# Fitting a nanobody to an archaeal DUF4258 protein

A phenylalanine offers its aromatic ring from a strand of our target, an archaeal DUF4258 domain-containing protein. The site around it takes in further strands and a helix bearing a histidine and two arginines.

The target sequence: MMITKHALLRMQQRGIDENMVSSAILNPDETNDSFGKRKLARKTIGDKTLEVVYIKEEDITVITVYWLEET

The starting binder, a 122-residue nanobody: EVQLVESGGGLVQPGGSLTLSCAASGFTFSDYFMAWYRQAPGKKRELVAGISDEGDTLYADSVKGRFTISRDNAKNSVYLQMNSLRAEDTAVYYCAAGMHISPLHLHGIDYWGQGTLVTVSS

Co-folded model of the target and the binder:
């Protein structure tokens, strides 16, 4: 799994660690497609929902991450 | 410093046409998804059209067939051609850049322009 510089910055800004990102990609609550090759994985962690934007080719590349509003 | 600068807004009659432009700087334009959002007074900001880094497009149902989004990576610019304009298209139109475009939330947007006003009135 590769994480872009953009995604690393967003992880630092938003208090999202690599374990949360890996958990959302490997064991998502929900997945959806975005435009082109980008995919979405959602996972509830505590009282917040994480959304991870990634590309899956040979490897997974994390493009960005953010918290959705509380469920 | 990132900048998104919209232009081309104005007053237009119903049934008329207008072209919005957005010039981008301060980031790698070809890596970003670009979008137009709009906000009418008292309403939430809504997605109008989006275009991926590879040129795939998405339109709100209310503008489908009337509006066309395009991008020019050589000029770091995104455009919105608006045809068959209606009074309900009156809003401030915002250029946006991000890594995901959603009609349901704005969390995938990283940068916003200042907005350009479009008024459709007889």
């Amino acid at each position: 799994m590769m994480i872009t510089k953009h995604a690393l910055l967003r992880m630092q800004q938003r208090g999202i660690d690599e374990n949360m990102v890996s958990s959302a990609i490997l064991n998502p609550d929900e997945t959806n497609d975005s435009f082109g090759k980008r995919k979405l994985a959602r996972k509830t962690i505590g009282d917040k929902t994480l959304e991870v934007v990634y590309i899956k080719e040979e490897d997974i590349t994390v493009i960005t991450v953010y918290w959705l509003e509380e469920t | 410093e990132v900048q998104l600068v919209e232009s081309g807004g104005g007053l237009v009659q119903p049934g008329g046409s207008l072209t919005l432009s957005c010039a981008a700087s301060g980031f790698t334009f070809s890596d970003y998804f670009m979008a137009w959002y709009r906000q009418a007074p008292g309403k939430k900001r809504e997605l109008v059209a989006g275009i991926s880094d590879e040129g795939d497009t998405l339109y709100a149902d209310s503008v489908k067939g009337r509006f066309t989004i395009s991008r020019d990576n050589a000029k770091n610019s995104v455009y919105l051609q608006m045809n068959s304009l209606r009074a309900e298209d009156t809003a401030v139109y915002y250029c946006a850049a991000g890594m995901h475009i959603s009609p349901l939330h704005l969390h995938g947007i990283d940068y916003w322009g200042q907005g350009t006003l479009v008024t459709v009135s007889s």

Residues are numbered sequentially along each chain, not by an antibody scheme. All structures and binding effects here are computed predictions, not measurements.

At the start, the binder's CDR1 and CDR2 loops gather around that phenylalanine, target Phe35, and nearby Arg38, while CDR3 reaches across the strands and helix. Each trial makes one or more swaps in the baseline, meaning the best binder so far.

1. Is the D56E, H100N and H107N variant predicted to bind more strongly? In CDR2, Asp56 grazes target Phe35 and Gly36. In CDR3, His100 hydrogen-bonds to target Ser34 and touches Leu40, while His107 rests on target Tyr66 and Leu68. Yes, it is predicted to be much stronger, and it becomes the baseline. Glu56 lies against target Phe35 and bonds to the Gly36 backbone, Asn100 bonds to target Ser34 and Tyr66, and Asn107 bonds to the target backbone at Trp67 and Glu69. The added hydrogen bonds probably help, though no swap can take sole credit.

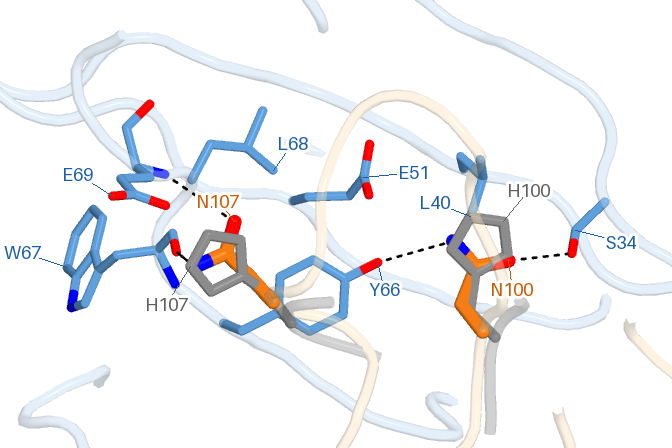
H107N and H100N, with old side chains in gray, new ones in orange, and target residues including Ser34, Tyr66, Trp67 and Glu69 in blue. Dashes in these pictures mark polar contacts in a single prediction; the text counts only contacts that most of the models share.

2. Would D31S, F33M and M99Y be worth keeping? In CDR1, Asp31 brushes target Arg38 and Phe33 sits against target Phe35 and Arg38. Met99 in CDR3 nestles against target His6, Ile63 and Thr64, its backbone hydrogen-bonded to Arg38. No, predicted binding declines sharply. The new side chains keep the same neighbors, but the backbone bond disappears. A rigid tyrosine may fit poorly where flexible methionine sat, although the other swaps could contribute.

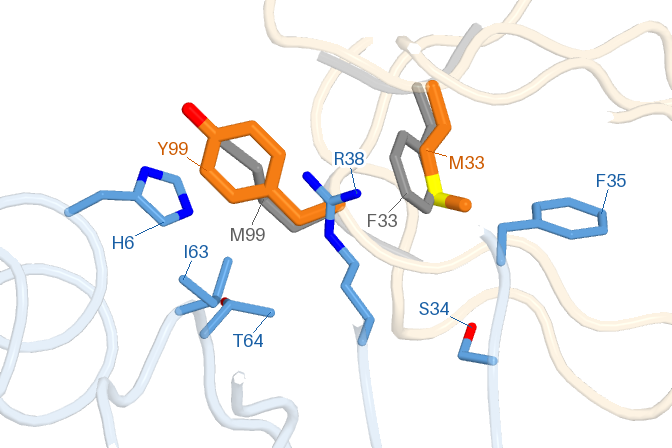
M99Y and F33M beside target His6, Phe35, Arg38, Ile63 and Thr64.

3. Do N100F and D110A improve on the baseline? Asn100 hydrogen-bonds to target Ser34 and Tyr66, and Asp110, also in CDR3, forms salt bridges with target Arg10 and Arg14. No, predicted binding falls steeply. The binder cannot be placed reliably, so its new contacts are unknown. Removing polar anchors to both strands and helix is a plausible cause.

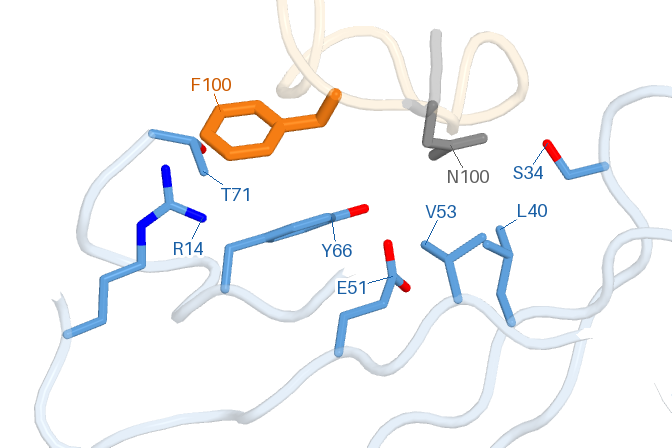
N100F with target residues including Ser34, Leu40, Val53 and Tyr66.

4. Would F33Y, N107R and D110M make the modelled complex more or less stable? Phe33 contacts target Phe35 and Arg38, Asn107 bonds to the target backbone at Trp67 and Glu69, and Asp110 pairs with target Arg10 and Arg14. Much less stable, by prediction. Tyr33 and Arg107 find backbone hydrogen bonds at target Phe35 and Glu70 respectively, and Met110 touches target His6. These gains apparently cannot replace the salt bridges and the asparagine's bonds.

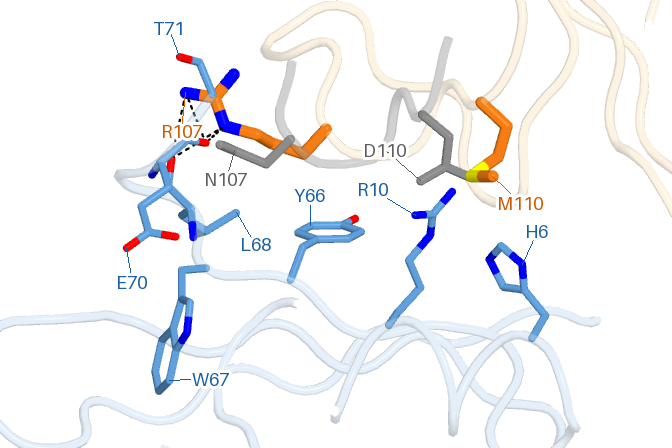
N107R and D110M near target His6, Arg10, Tyr66, Glu70 and Thr71.

5. Is the G108Y variant expected to be a stronger binder? Gly108 in CDR3 has only a glancing contact with target Tyr66. No, it is predicted to be far weaker. Tyr108 hydrogen-bonds to target Glu51 and meets Val53 and Tyr66, but binder Asn100 loses its bond to target Tyr66, and binder His105 and Asn107 come off target Leu68. The large ring seems to make room at its neighbors' expense.

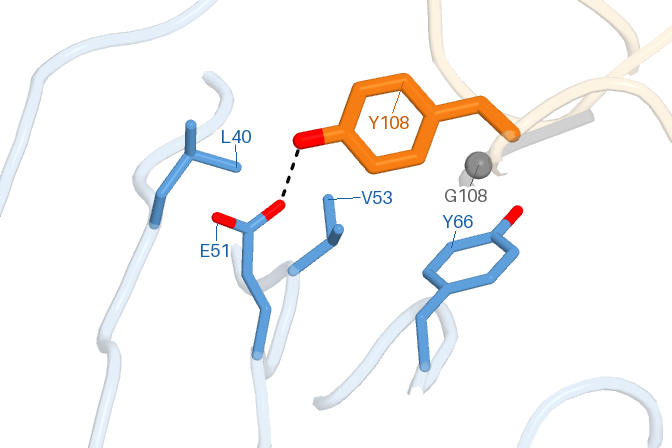
G108Y among target Leu40, Glu51, Val53 and Tyr66.

6. If I101L were adopted, would it earn its place? Ile101 in CDR3 just reaches target Phe35. No, predicted binding declines. Leu101 actually makes fuller contact with that ring, so the contacts do not explain the loss. Isoleucine branches closer to the backbone, which might better support the loop's shape.

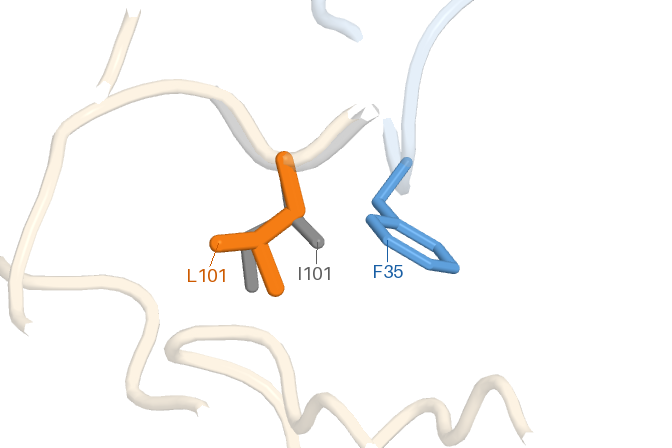
I101L next to target Phe35.

7. Compared with the baseline, does M99L improve predicted binding? Met99 lies against target His6, Ile63 and Thr64. No, computed binding drops a long way. Leu99 keeps those partners and the backbone bond to target Arg38, yet hydrogen bonds vanish elsewhere, from binder Asn107 to target Glu69 and from binder Tyr111 to target Arg10. Branched leucine may seat CDR3 differently from slender methionine, even though both are hydrophobic.

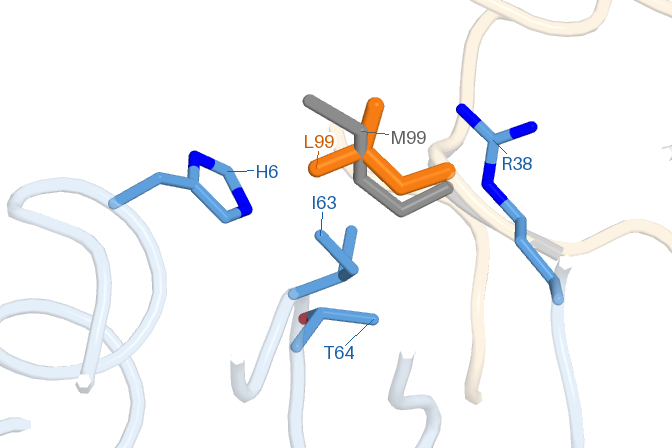
M99L with target His6, Arg38, Ile63 and Thr64.

8. With Y111R in the binder, is the modelled complex more or less stable? Tyr111 in CDR3 hydrogen-bonds to target Arg10. It is predicted to be far less stable. Arg111 finds no lasting target contact, and binder Glu56, Asn107 and Asp110 each lose some of their hold. Besides removing a hydrogen bond, the swap brings positive charge toward an already positive helix, which is probably unfavorable.

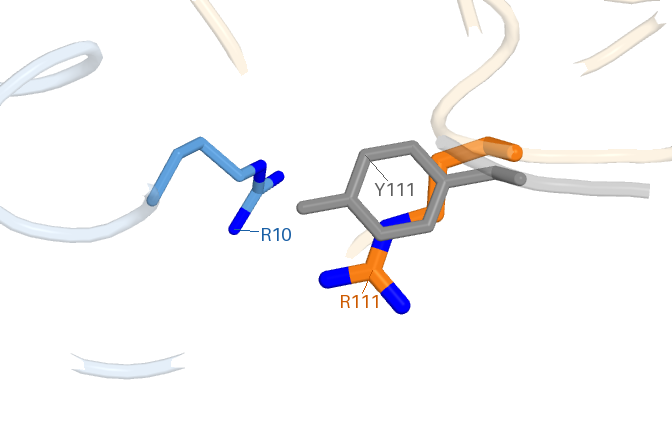
Y111R and target Arg10.

9. Do D31Q, E56V and N107L make a stronger predicted binder? Asp31 skims target Arg38, while Glu56 bonds to the target backbone at Gly36 and Asn107 does so at Trp67 and Glu69. No, the prediction is much weaker. Gln31 stays peripheral, Val56 touches target Phe35, and Leu107 touches target Tyr66 and Leu68. Neither hydrocarbon side chain can hydrogen-bond to the target backbone, a likely source of the loss.

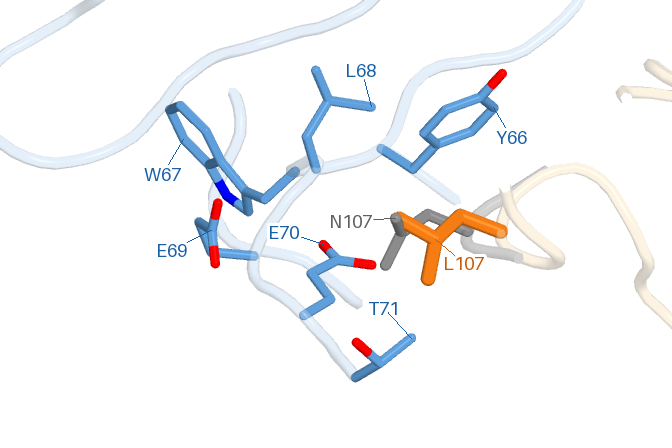
N107L along the target stretch from Tyr66 to Thr71.

10. Would G108L be worth keeping? Gly108, having no side chain, scarcely meets target Tyr66. Yes, predicted binding improves, and Leu108 joins the baseline. It settles against target Tyr66, although binder Asn107 gives up contact with target Tyr66 and Leu68 and its bond to the Glu69 backbone. Covering the aromatic ring with a nonpolar side chain apparently outweighs those losses, and unlike tyrosine, leucine leaves binder Asn100's bonds intact.

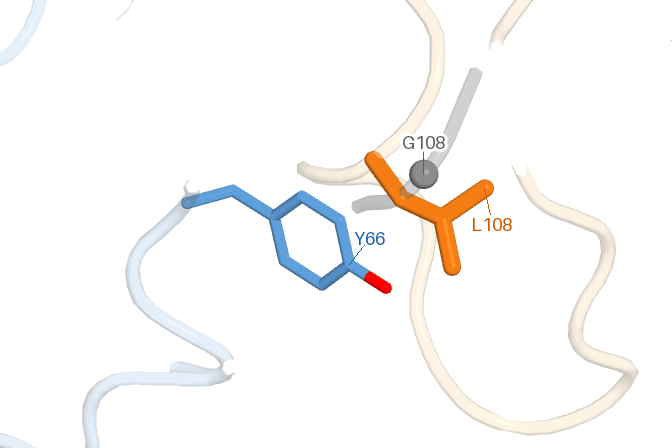
G108L beside target Tyr66.

11. Does the version with F33D, M99L and N107K improve on the baseline? Phe33 leans on target Phe35 and Arg38, Met99 on target His6, Ile63 and Thr64, and Asn107 bonds to the backbone of target Trp67. No, predicted binding declines severely, and no dependable arrangement of the complex emerges. M99L has already hurt on its own, and losing an aromatic ring and a hydrogen-bonding amide may add to the damage.

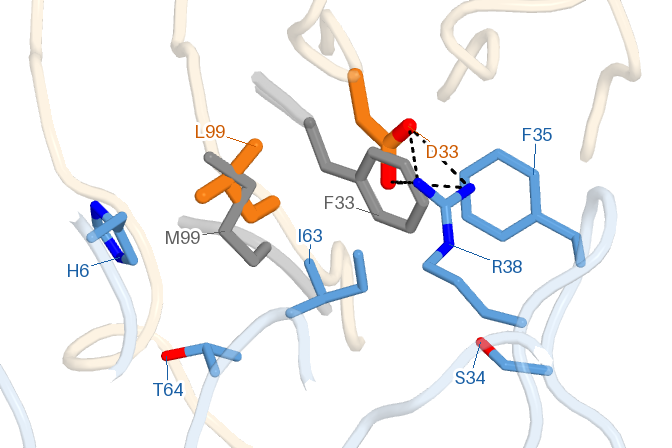
M99L and F33D with target His6, Phe35, Arg38, Ile63 and Thr64.

12. Would Y32N leave the modelled complex more or less stable? Tyr32 in CDR1 both rests against target His6 and hydrogen-bonds to it. Much less stable, according to the prediction. Asn32 has no consistent target partner, and binder Asp110 and Tyr111 each lose a contact with target Arg10. Asparagine can form hydrogen bonds, but it is probably too short to reach the helix from here.

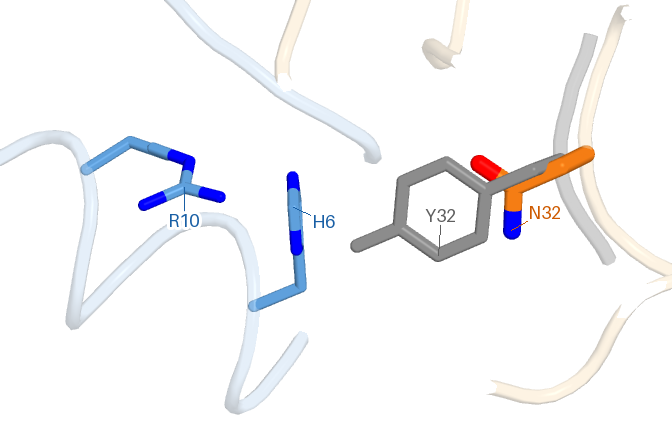
Y32N with target His6 and Arg10.

13. Is the F33V and D110L variant predicted to bind more tightly? Phe33 meets target Phe35 and Arg38, and Asp110 now hydrogen-bonds to target His6 as well as pairing with Arg10 and Arg14. No, it is expected to be far weaker. Its placement is too uncertain to read contacts from. Leucine cannot form salt bridges and valine offers less surface than phenylalanine, so either swap could be responsible.

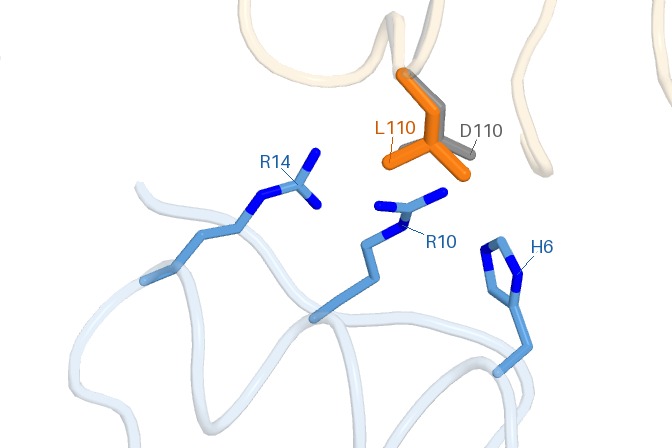
D110L, with the variant laid onto the earlier design's pose, near target His6, Arg10 and Arg14.

14. Are L104T and L108A worth adopting? In CDR3, Leu104 has no regular contact with the target, while Leu108 lies on target Tyr66. Yes, predicted binding improves, and both swaps enter the baseline. Thr104 lightly brushes target Glu69 and Ala108 still contacts target Tyr66, though binder Ile101 eases off target Phe35. A methyl group may be enough at 108, and threonine may suit a largely exposed position, but their effects cannot be separated.

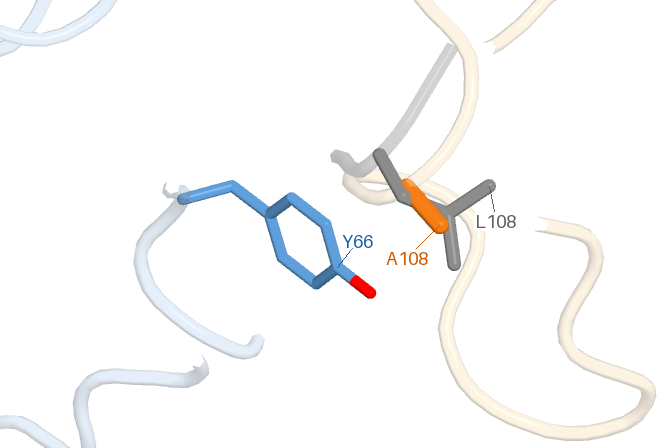
L108A next to target Tyr66.

15. Against this baseline, do M99L and N100H improve predicted binding? Met99 touches target His6, Ile63 and Thr64, while Asn100 bonds to target Ser34 and Tyr66 and touches Val53. No, computed binding declines greatly. Leu99 loses target Thr64, His100 keeps the bond to target Ser34 but not Tyr66, and binder Asp110 loses its salt bridge to target Arg14. As in trial 7, a change in this part of CDR3 seems to spread along the loop.

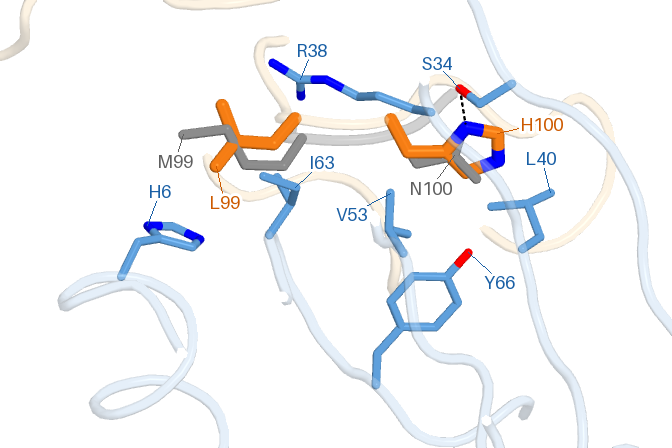
M99L and N100H among target His6, Ser34, Leu40, Val53, Ile63 and Tyr66.

16. If M99F and N100H went in, would the modelled complex be more or less stable? Met99 sits by target His6, Ile63 and Thr64, and Asn100 links target Ser34 and Tyr66. Far less stable is the prediction. The binder shifts on the target, Phe99 retains only target His6 and Ile63, and His100 turns to target Arg38 and Ile63. CDR1 and CDR2 lose contacts too, suggesting that the two rings do not fit the original arrangement together.

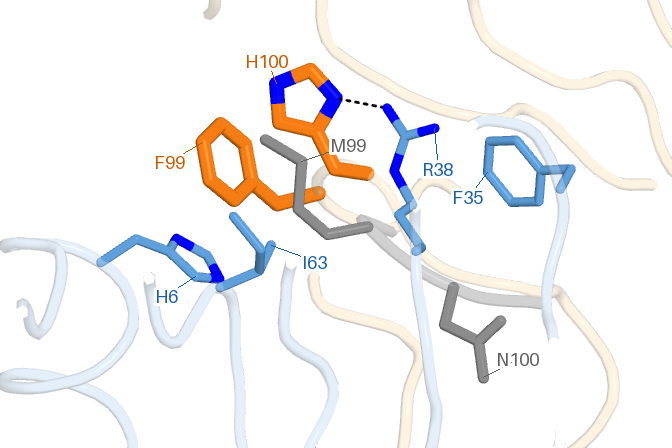
N100H and M99F, with the old binder laid onto the new pose, near target His6, Phe35, Arg38 and Ile63.

17. Is the S52K and T57F variant expected to be stronger? Both positions are in CDR2, where Ser52 sits snugly against target Phe35 and Thr57 only grazes it. No, it is predicted to be much weaker. Lys52 lands near target Arg38, Phe57 remains marginal, and binder Glu56 slips off target Phe35. Repulsion between the positive side chains is a likely cause, though the lysine is not tested alone.

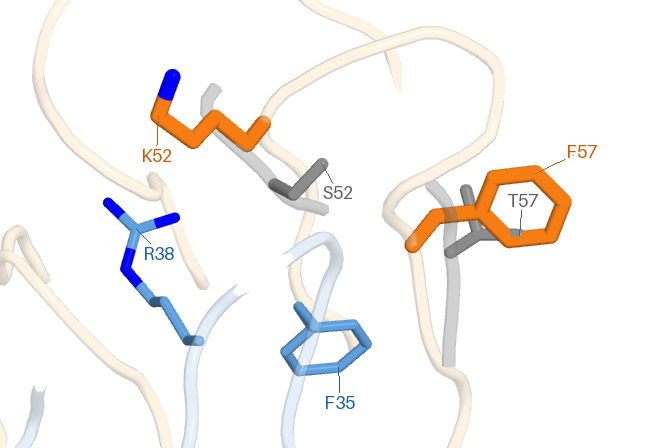
S52K and T57F beside target Phe35 and Arg38.

18. Would F33V, M99T and N100M be worth carrying forward? Phe33 contacts target Phe35 and Arg38, Met99 covers target His6, Ile63 and Thr64, and Asn100 bonds to target Ser34 and Tyr66. No, predicted binding deteriorates badly, with no trustworthy geometry to inspect. Shrinking two nonpolar side chains while removing a hydrogen-bonding amide probably takes too much from the interface.

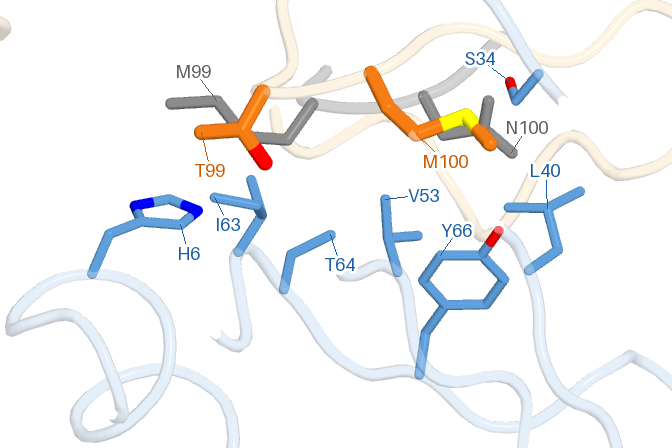
M99T and N100M with target His6, Ser34, Ile63, Thr64 and Tyr66.

19. Does A108Y improve predicted binding over the baseline? Ala108 rests its methyl group on target Tyr66. No, computed binding falls sharply. Tyr108 keeps that contact and bonds to target Glu51, but binder Asn100 and Asn107 lose their bonds to target Tyr66 and Trp67 respectively, and binder His105 leaves target Leu68. As in trial 5, tyrosine appears to crowd the loop.

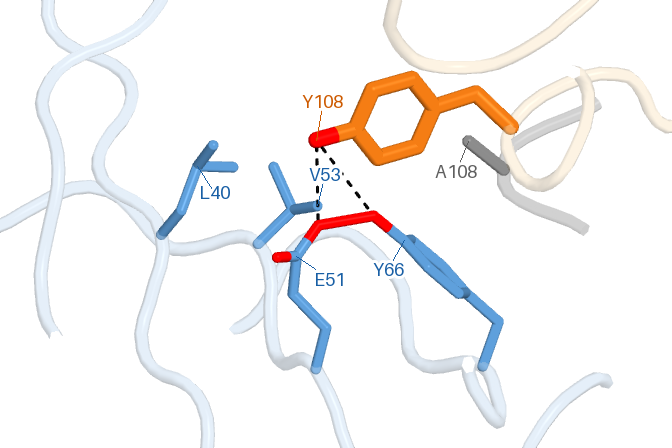
A108Y among target Leu40, Glu51, Val53 and Tyr66.

The best design is the one from trial 14. It carries D56E, H100N, L104T, H107N and G108A relative to the start, has a confidently modelled interface, and is predicted to bind far better than the starting nanobody.

Its sequence: EVQLVESGGGLVQPGGSLTLSCAASGFTFSDYFMAWYRQAPGKKRELVAGISDEGETLYADSVKGRFTISRDNAKNSVYLQMNSLRAEDTAVYYCAAGMNISPTHLNAIDYWGQGTLVTVSS

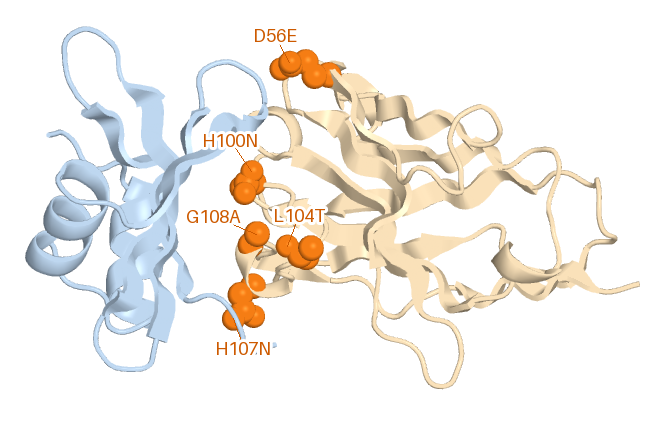
The whole final complex, with the target in pale blue, the binder in pale orange, and side chains that differ from the start as orange spheres.

So what does this target want? Around target Phe35 and Arg38, the predictions favor binder Phe33, Ser52 and Leu58 against the ring, Asp53 paired with the arginine, and Glu56 reaching the target backbone. The evidence here comes from contacts and grouped swaps, so individual contributions remain uncertain. At the target's helix, they favor binder Tyr32 against His6, an acidic side chain at binder position 110 facing Arg10 and Arg14, and binder Tyr111 bonding to Arg10. Each tyrosine is backed by a large predicted loss when it alone is swapped.

Across the target's strands, the predictions favor flexible methionine at binder position 99, where even leucine is costly, and isoleucine over leucine at 101. They lean toward compact amides at binder positions 100 and 107, which hydrogen-bond to target Ser34, Tyr66 and the Trp67 backbone. Binder position 108 does best with an aliphatic side chain, alanine or leucine, against target Tyr66.

The predictions argue against positive charge near the target's arginines, against trading polar anchors for hydrocarbon, and against rings at binder positions 99 and 100 or tyrosine at 108. A swap can gain contacts of its own and still lower predicted binding, so check what its neighbors give up.